The target is a tail protein.

Target sequence: MSLTYITRDGDTLDYIAWKQYGAATTAIVNALLAANFGLADLGPVLSAGVSVVLPTIDADTKKATTQEVTLWT

Starting minibinder sequence: MSEKKVLEKIKHLTITFDENGDAMPKSLDGYSEDEKRIIFIGIRELRRIMRRTGKMPSKAERKRIFKRAFREWAARNS

Predicted starting complex, target first:
Amino acid sequence: MSLTYITRDGDTLDYIAWKQYGAATTAIVNALLAANFGLADLGPVLSAGVSVVLPTIDADTKKATTQEVTLWT
Amino acid sequence: MSEKKVLEKIKHLTITFDENGDAMPKSLDGYSEDEKRIIFIGIRELRRIMRRTGKMPSKAERKRIFKRAFREWAARNS
């Protein structure tokens, strides 16, 4: 049985991935694209009403060596 | 939702990132779902620039990116 999310205006795959899997790594976003034929053609910011299949992904997102910044403070 | 109030909330957001340009928010506690959508519109653009240039944009560039992100969100949610 597969899960499906229906988009809201302003959704990105990054937001959907973060919400569903706890991370929006390149690997996770690519897995979403692989499960959703043609989704990449809809543009980076989605309109409401798009059906997005949410496949099972091993969300063991290893924390890489990271740096931190605040956005502009 | 006011652009000024939203930008004042997100200007302190901490972004973690690595050498591959995988940037993510450290924590989204305290943000509404629409604020999170705005943040991820901006983070997506930030990651695209990092992949192209190999470096984290400046504070001034990040501010411009996220002002645009709010406006892109607002245009769809008018």

All structures and binding outcomes here are computed predictions, not measurements.

Could changing the binder's phenylalanine 17 to histidine, glutamate 33 to glutamine and phenylalanine 40 to leucine give it a tighter hold on the target? No, the predicted hold is far looser. His17, on the first strand, keeps a backbone hydrogen bond to target Gln67 but loses the packing against Glu68 and Val69. In the second helix, Gln33 and Leu40 keep their partners. Poorer packing may be responsible, though no single change can be blamed.

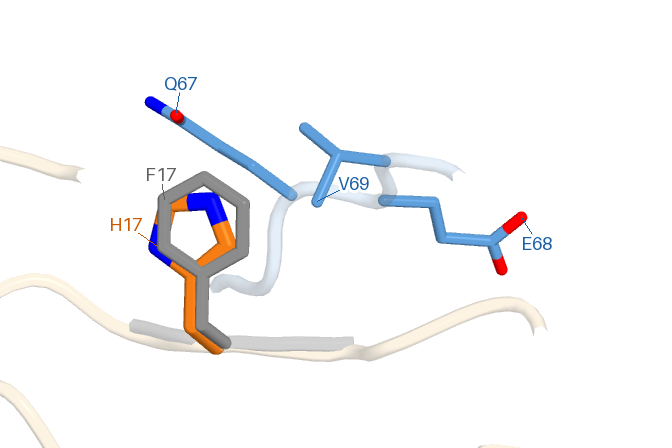
Phenylalanine 17 to histidine beside target Gln67, Glu68 and Val69, with the old side chain gray, the new one orange and target residues blue. These views use one predicted model apiece and draw its polar contacts as dashes; the text goes by what most predictions agree on, which may be fewer bonds.

Before I order a design changing aspartate 22 to serine, phenylalanine 40 to asparagine and arginine 76 to phenylalanine, tell me: does it hurt binding? Yes, predicted binding suffers greatly. Asn40 gives up the ring's contacts with target Asp14, Tyr15 and Trp18, and Phe76 loses the hydrogen bonds to target Val45 and Ser47. Ser22 bonds to the target's Ala24 backbone instead of Thr26. The losses probably add up.

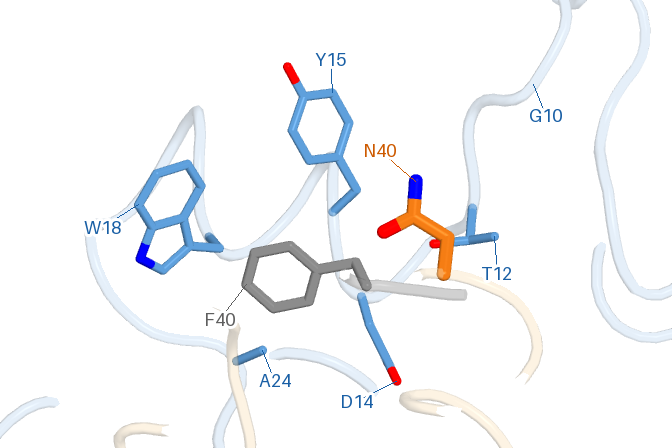
Phenylalanine 40 to asparagine, near target Asp14, Tyr15 and Trp18.

Would changing methionine 24 to glutamine make the starting design bind less well? No, it is predicted to bind better. On the second strand, Gln24 still lies against target Ala23 and Ala24, but also reaches Thr25 and hydrogen-bonds to the Ala24 backbone. An amide likely suits this exposed backbone better than methionine does. This design becomes the current lead.

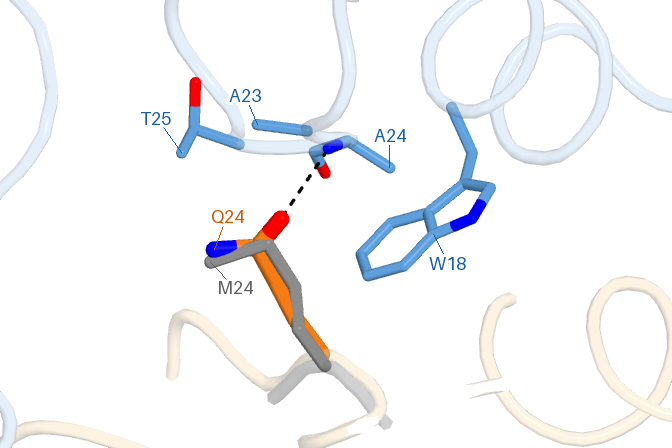
Methionine 24 to glutamine, near target Ala23, Ala24 and Thr25.

What happens if we change arginine 37 to methionine? Predicted binding gets much weaker. From the second helix, Arg37 rests against target Arg8, Gly10 and Tyr15 and forms a salt bridge with Asp11. Methionine keeps the packing but has no charge, suggesting that the bridge outweighs any repulsion from target Arg8.

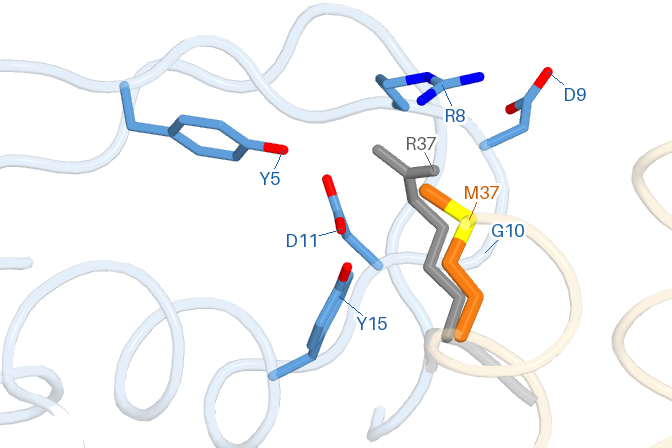
Arginine 37 to methionine, near target Arg8, Asp11 and Tyr15.

How do you predict complex formation responds to changing phenylalanine 40 to valine, arginine 62 to phenylalanine and arginine 76 to tryptophan? It is predicted to be strongly disfavoured. The short Val40 no longer reaches target Trp18 or Ala24. In the third helix, Phe62 loses hydrogen bonds to the target backbone at Thr70 and Leu71, and Trp76 loses those to target Val45 and Ser47. Both new rings touch the target, apparently without making up the difference.

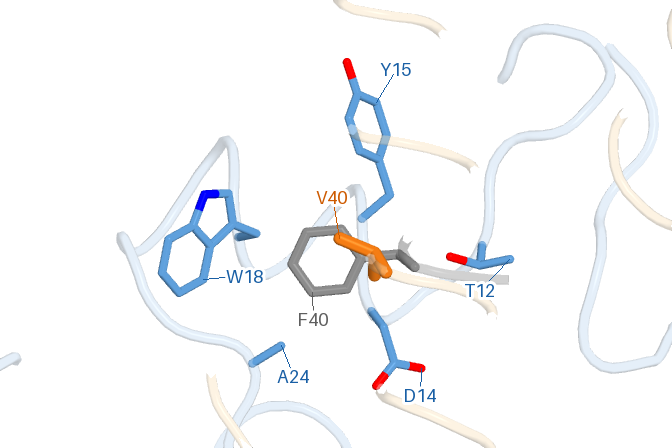
Phenylalanine 40 to valine, near target Tyr15, Trp18 and Ala24.

Does changing arginine 47 to glutamate undermine what the current lead does well? No, it builds on it, with better predicted binding. The local contacts do not explain this: the second-helix residue loses a salt bridge to target Asp14 and hydrogen bonds to Ala24 and Thr26, and now puts a negative charge near Asp14. Elsewhere, binder Phe17 trades some packing for backbone hydrogen bonds to target Thr66, and binder Asp18 meets target Lys63, which may compensate. Glu47 joins Gln24 in the current lead.

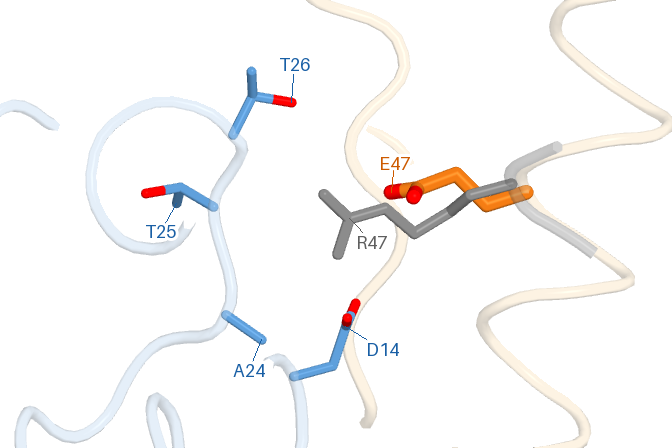
Arginine 47 to glutamate, near target Asp14, Ala24 and Thr26.

Could changing lysine 11 to arginine tighten the binder's hold? No, the modelled hold is looser. In the first helix, Arg11 keeps lysine's contacts with target Trp72 and Thr73 and adds a backbone hydrogen bond to Leu71. The cost may lie farther away, where binder Glu19 and Arg37 lose hydrogen bonds to target Ala64 and Tyr15, respectively.

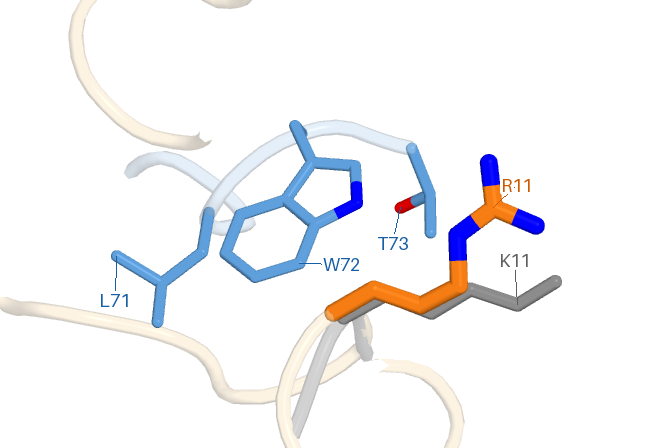
Lysine 11 to arginine, near target Leu71, Trp72 and Thr73.

Before I put arginine 37 to methionine on the order sheet, now alongside Glu47, does it hurt binding? Yes, predicted binding suffers. Met37 still touches target Arg8, Gly10 and Tyr15, but loses the salt bridge to Asp11 and a hydrogen bond to Tyr15. New salt bridges from binder Glu33 to target Arg8 and Lys19 seem unable to replace them.

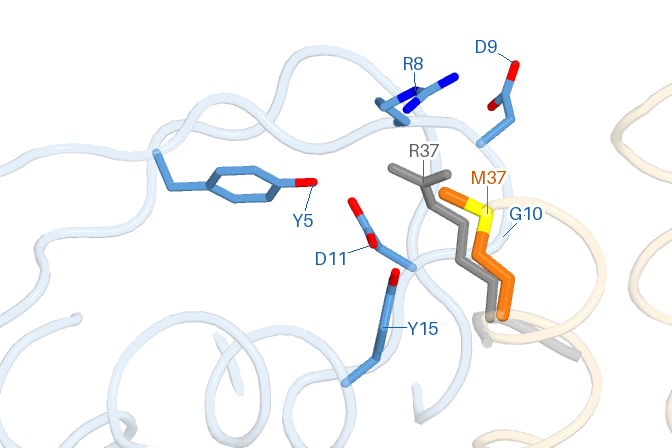
Arginine 37 to methionine, near target Gly10, Asp11 and Tyr15.

Would a design changing arginine 62 to asparagine bind less well than the current lead? Yes, less well, by prediction. Arginine hydrogen-bonds to the target backbone at both Thr70 and Leu71, while the shorter asparagine reaches only Leu71. Binder Lys11 and Leu13 also lose their backbone pairing with this stretch, so Arg62 may help hold the target's end in place.

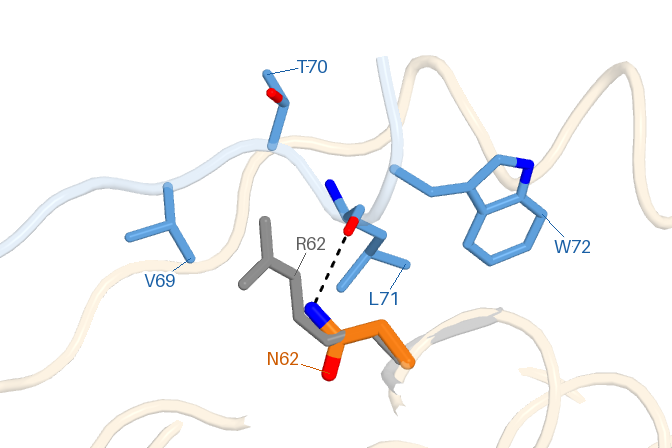
Arginine 62 to asparagine, near target Thr70 and Leu71.

What happens to binding if we go with aspartate 18 to tryptophan? It is predicted to get much weaker. On the first strand, Trp18 keeps contact with target Lys63 and adds Thr65, but binder Glu19 and Asn20 let go of Lys63, and Glu19 loses its bond to target Ala64. The bulky ring may disturb this binder loop, and removing a negative charge beside a lysine may also cost.

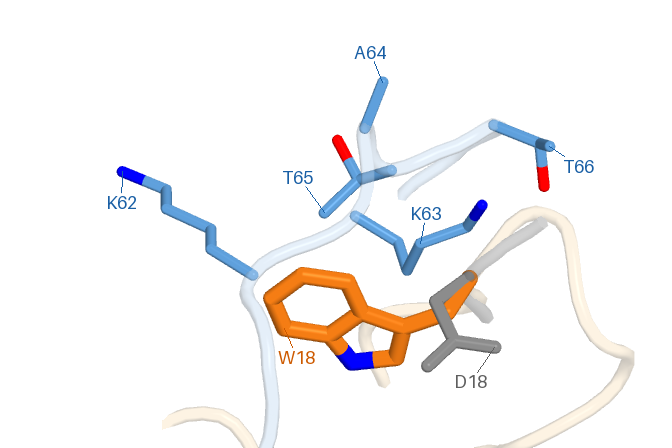
Aspartate 18 to tryptophan, near target Lys63 and Thr65.

What do you predict for complex formation on changing phenylalanine 40 to valine, methionine 56 to histidine and tryptophan 73 to tyrosine? It is expected to be strongly disfavoured. Val40 again falls short of target Trp18 and Ala24. His56, in a loop, gains a hydrogen bond to target Gln67 but leaves Val69, while Tyr73 in the third helix settles against target Gly10, which tryptophan only grazes. Lost hydrophobic contact is a plausible shared cause.

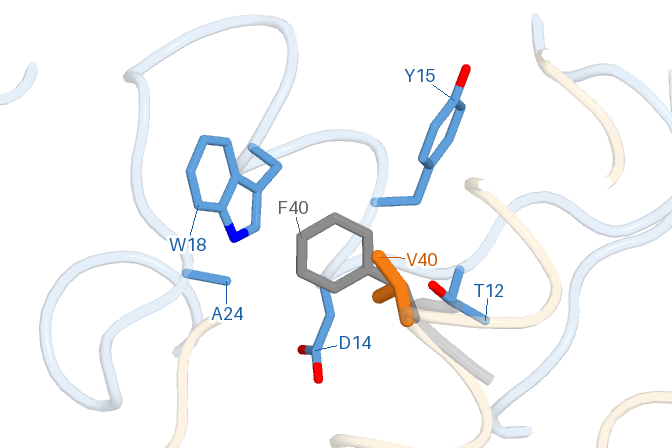
Phenylalanine 40 to valine, near target Asp14, Tyr15 and Trp18.

Does changing isoleucine 10 to alanine, glutamine 24 to isoleucine and arginine 37 to glutamate undermine the current lead? Yes, predicted binding is far worse, and no reliable bound arrangement emerges, so the new contacts are unknown. In the lead, Ile10 touches target Trp72, Gln24 bonds to target Ala24 and Arg37 pairs with target Asp11. The replacements look poorly suited to those roles, being smaller, nonpolar and oppositely charged, respectively.

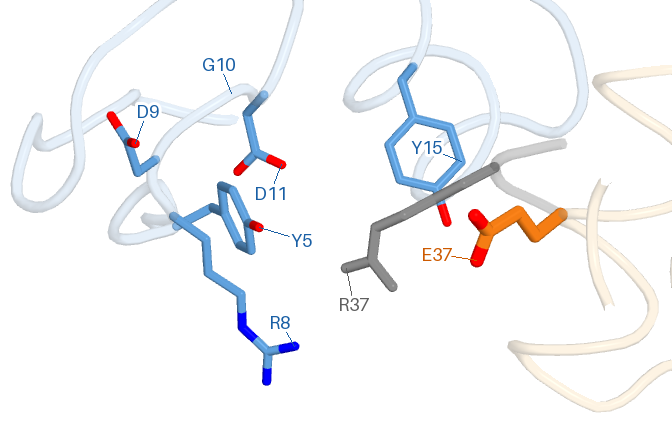
Arginine 37 to glutamate, with target Arg8, Asp11 and Tyr15.

Could changing lysine 26 to glutamate give a tighter hold? No, the computed hold is looser. Lys26, in a binder loop, lies against target Glu68 and forms a salt bridge with it. Glutamate puts two negative charges together, probably turning attraction into repulsion.

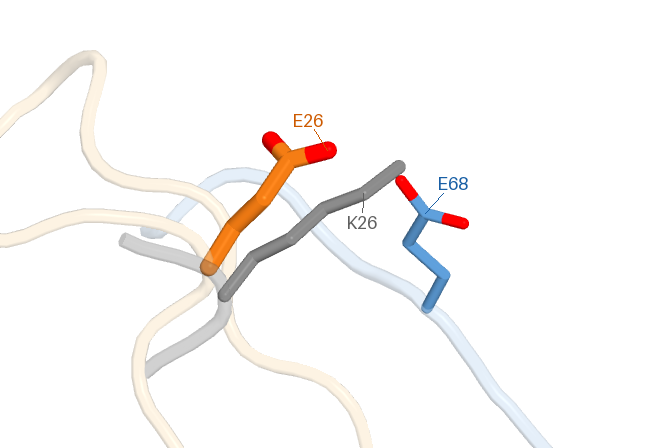
Lysine 26 to glutamate, near target Glu68.

Before I order lysine 11 to arginine, threonine 16 to valine and lysine 59 to methionine together, do they hurt binding? No, they are predicted to help. Arg11 adds a hydrogen bond to the backbone of target Thr73. Val16, on the first strand, keeps threonine's contacts with target Thr65 and Glu68. Met59, in the third helix, releases target Thr73 but stays against Trp72, whose ring may prefer an uncharged neighbour. Since Arg11 alone does worse, the gain presumably needs at least one of its companions. All three enter the current lead.

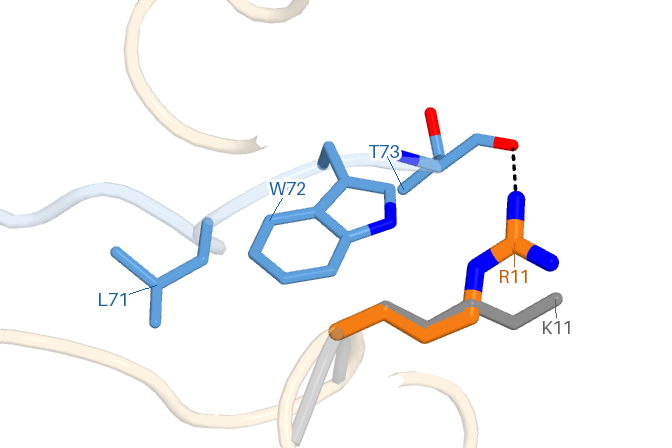
Lysine 11 to arginine, near target Trp72 and Thr73.

Would a design changing glutamine 24 to methionine, arginine 37 to tyrosine and arginine 62 to tyrosine bind less well than the current lead? Yes, far less well in the prediction, which cannot place the binder with any certainty. The replaced side chains supply polar links to target Ala24, Asp11, Tyr15, Thr70 and Leu71, and disturbing so many at once may leave too little to anchor the complex.

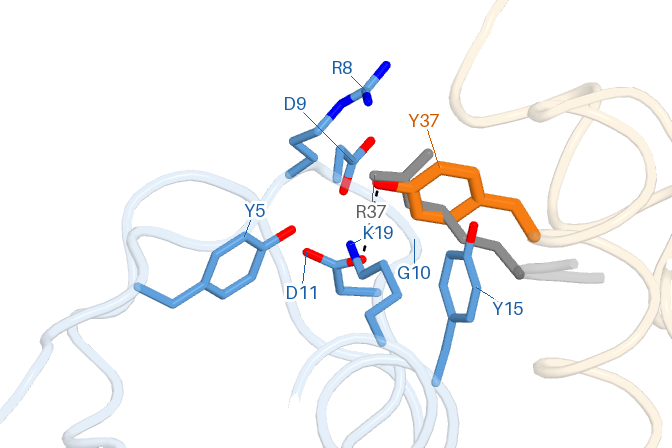
Arginine 37 to tyrosine, with target Arg8, Asp11 and Tyr15.

What happens if we change leucine 7 to lysine? Predicted binding gets weaker. Both side chains reach from the first helix to target Trp72, but a branched hydrophobic group probably covers the ring better here than a flexible, charged one. Binder Arg76 also loses contact with target Asp9.

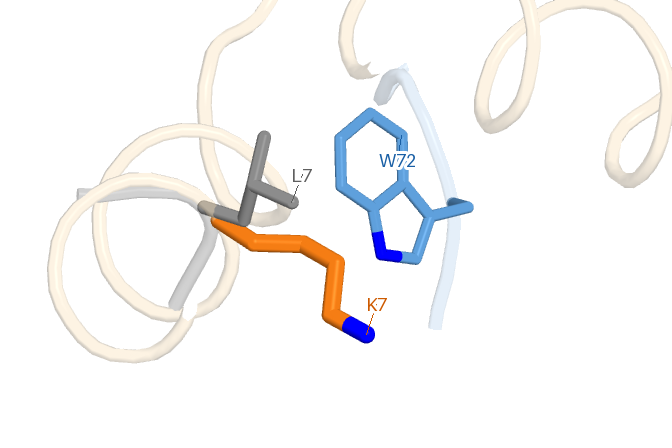
Leucine 7 to lysine, near target Trp72.

The best design overall carries lysine 11 to arginine, threonine 16 to valine, methionine 24 to glutamine, arginine 47 to glutamate and lysine 59 to methionine. It is predicted to bind far better than the start, with a confidently modelled interface.

Final sequence: MSEKKVLEKIRHLTIVFDENGDAQPKSLDGYSEDEKRIIFIGIRELERIMRRTGKMPSMAERKRIFKRAFREWAARNS

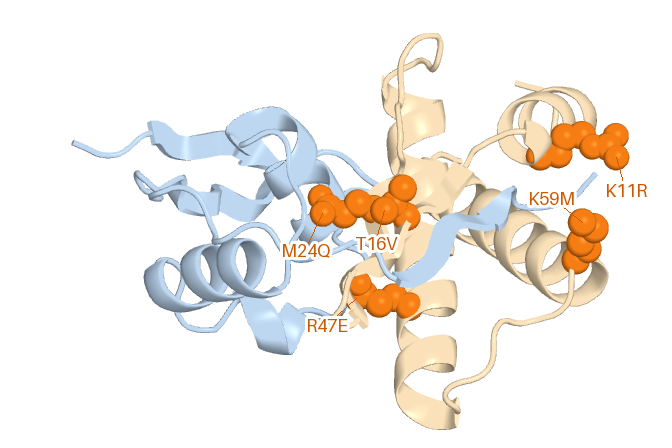
The final complex, with the target pale blue, the binder pale orange and side chains that differ from the start as orange spheres.

The predictions favour a binder that pairs its backbone, from Arg11 to Glu19, with the target's Ala64 to Trp72, and surrounds target Leu71 and Trp72 with hydrophobic side chains such as Leu7, Ile10, Met59 and Phe66. They also appear to favour a large ring at binder position 40, against target Tyr15 and Trp18, although Phe40 is only ever replaced alongside other changes.

Among polar positions, they favour glutamine at 24 for the target's Ala24 backbone, arginine at 37 for target Asp11, lysine at 26 for target Glu68 and arginine at 62 for the target's Thr70 and Leu71 backbone. Glutamate is preferred to arginine at 47, for no clear local reason. They disfavour removing the charge at binder position 37, reversing it at 26, shortening the side chain at 62, or placing lysine at 7 or tryptophan at 18.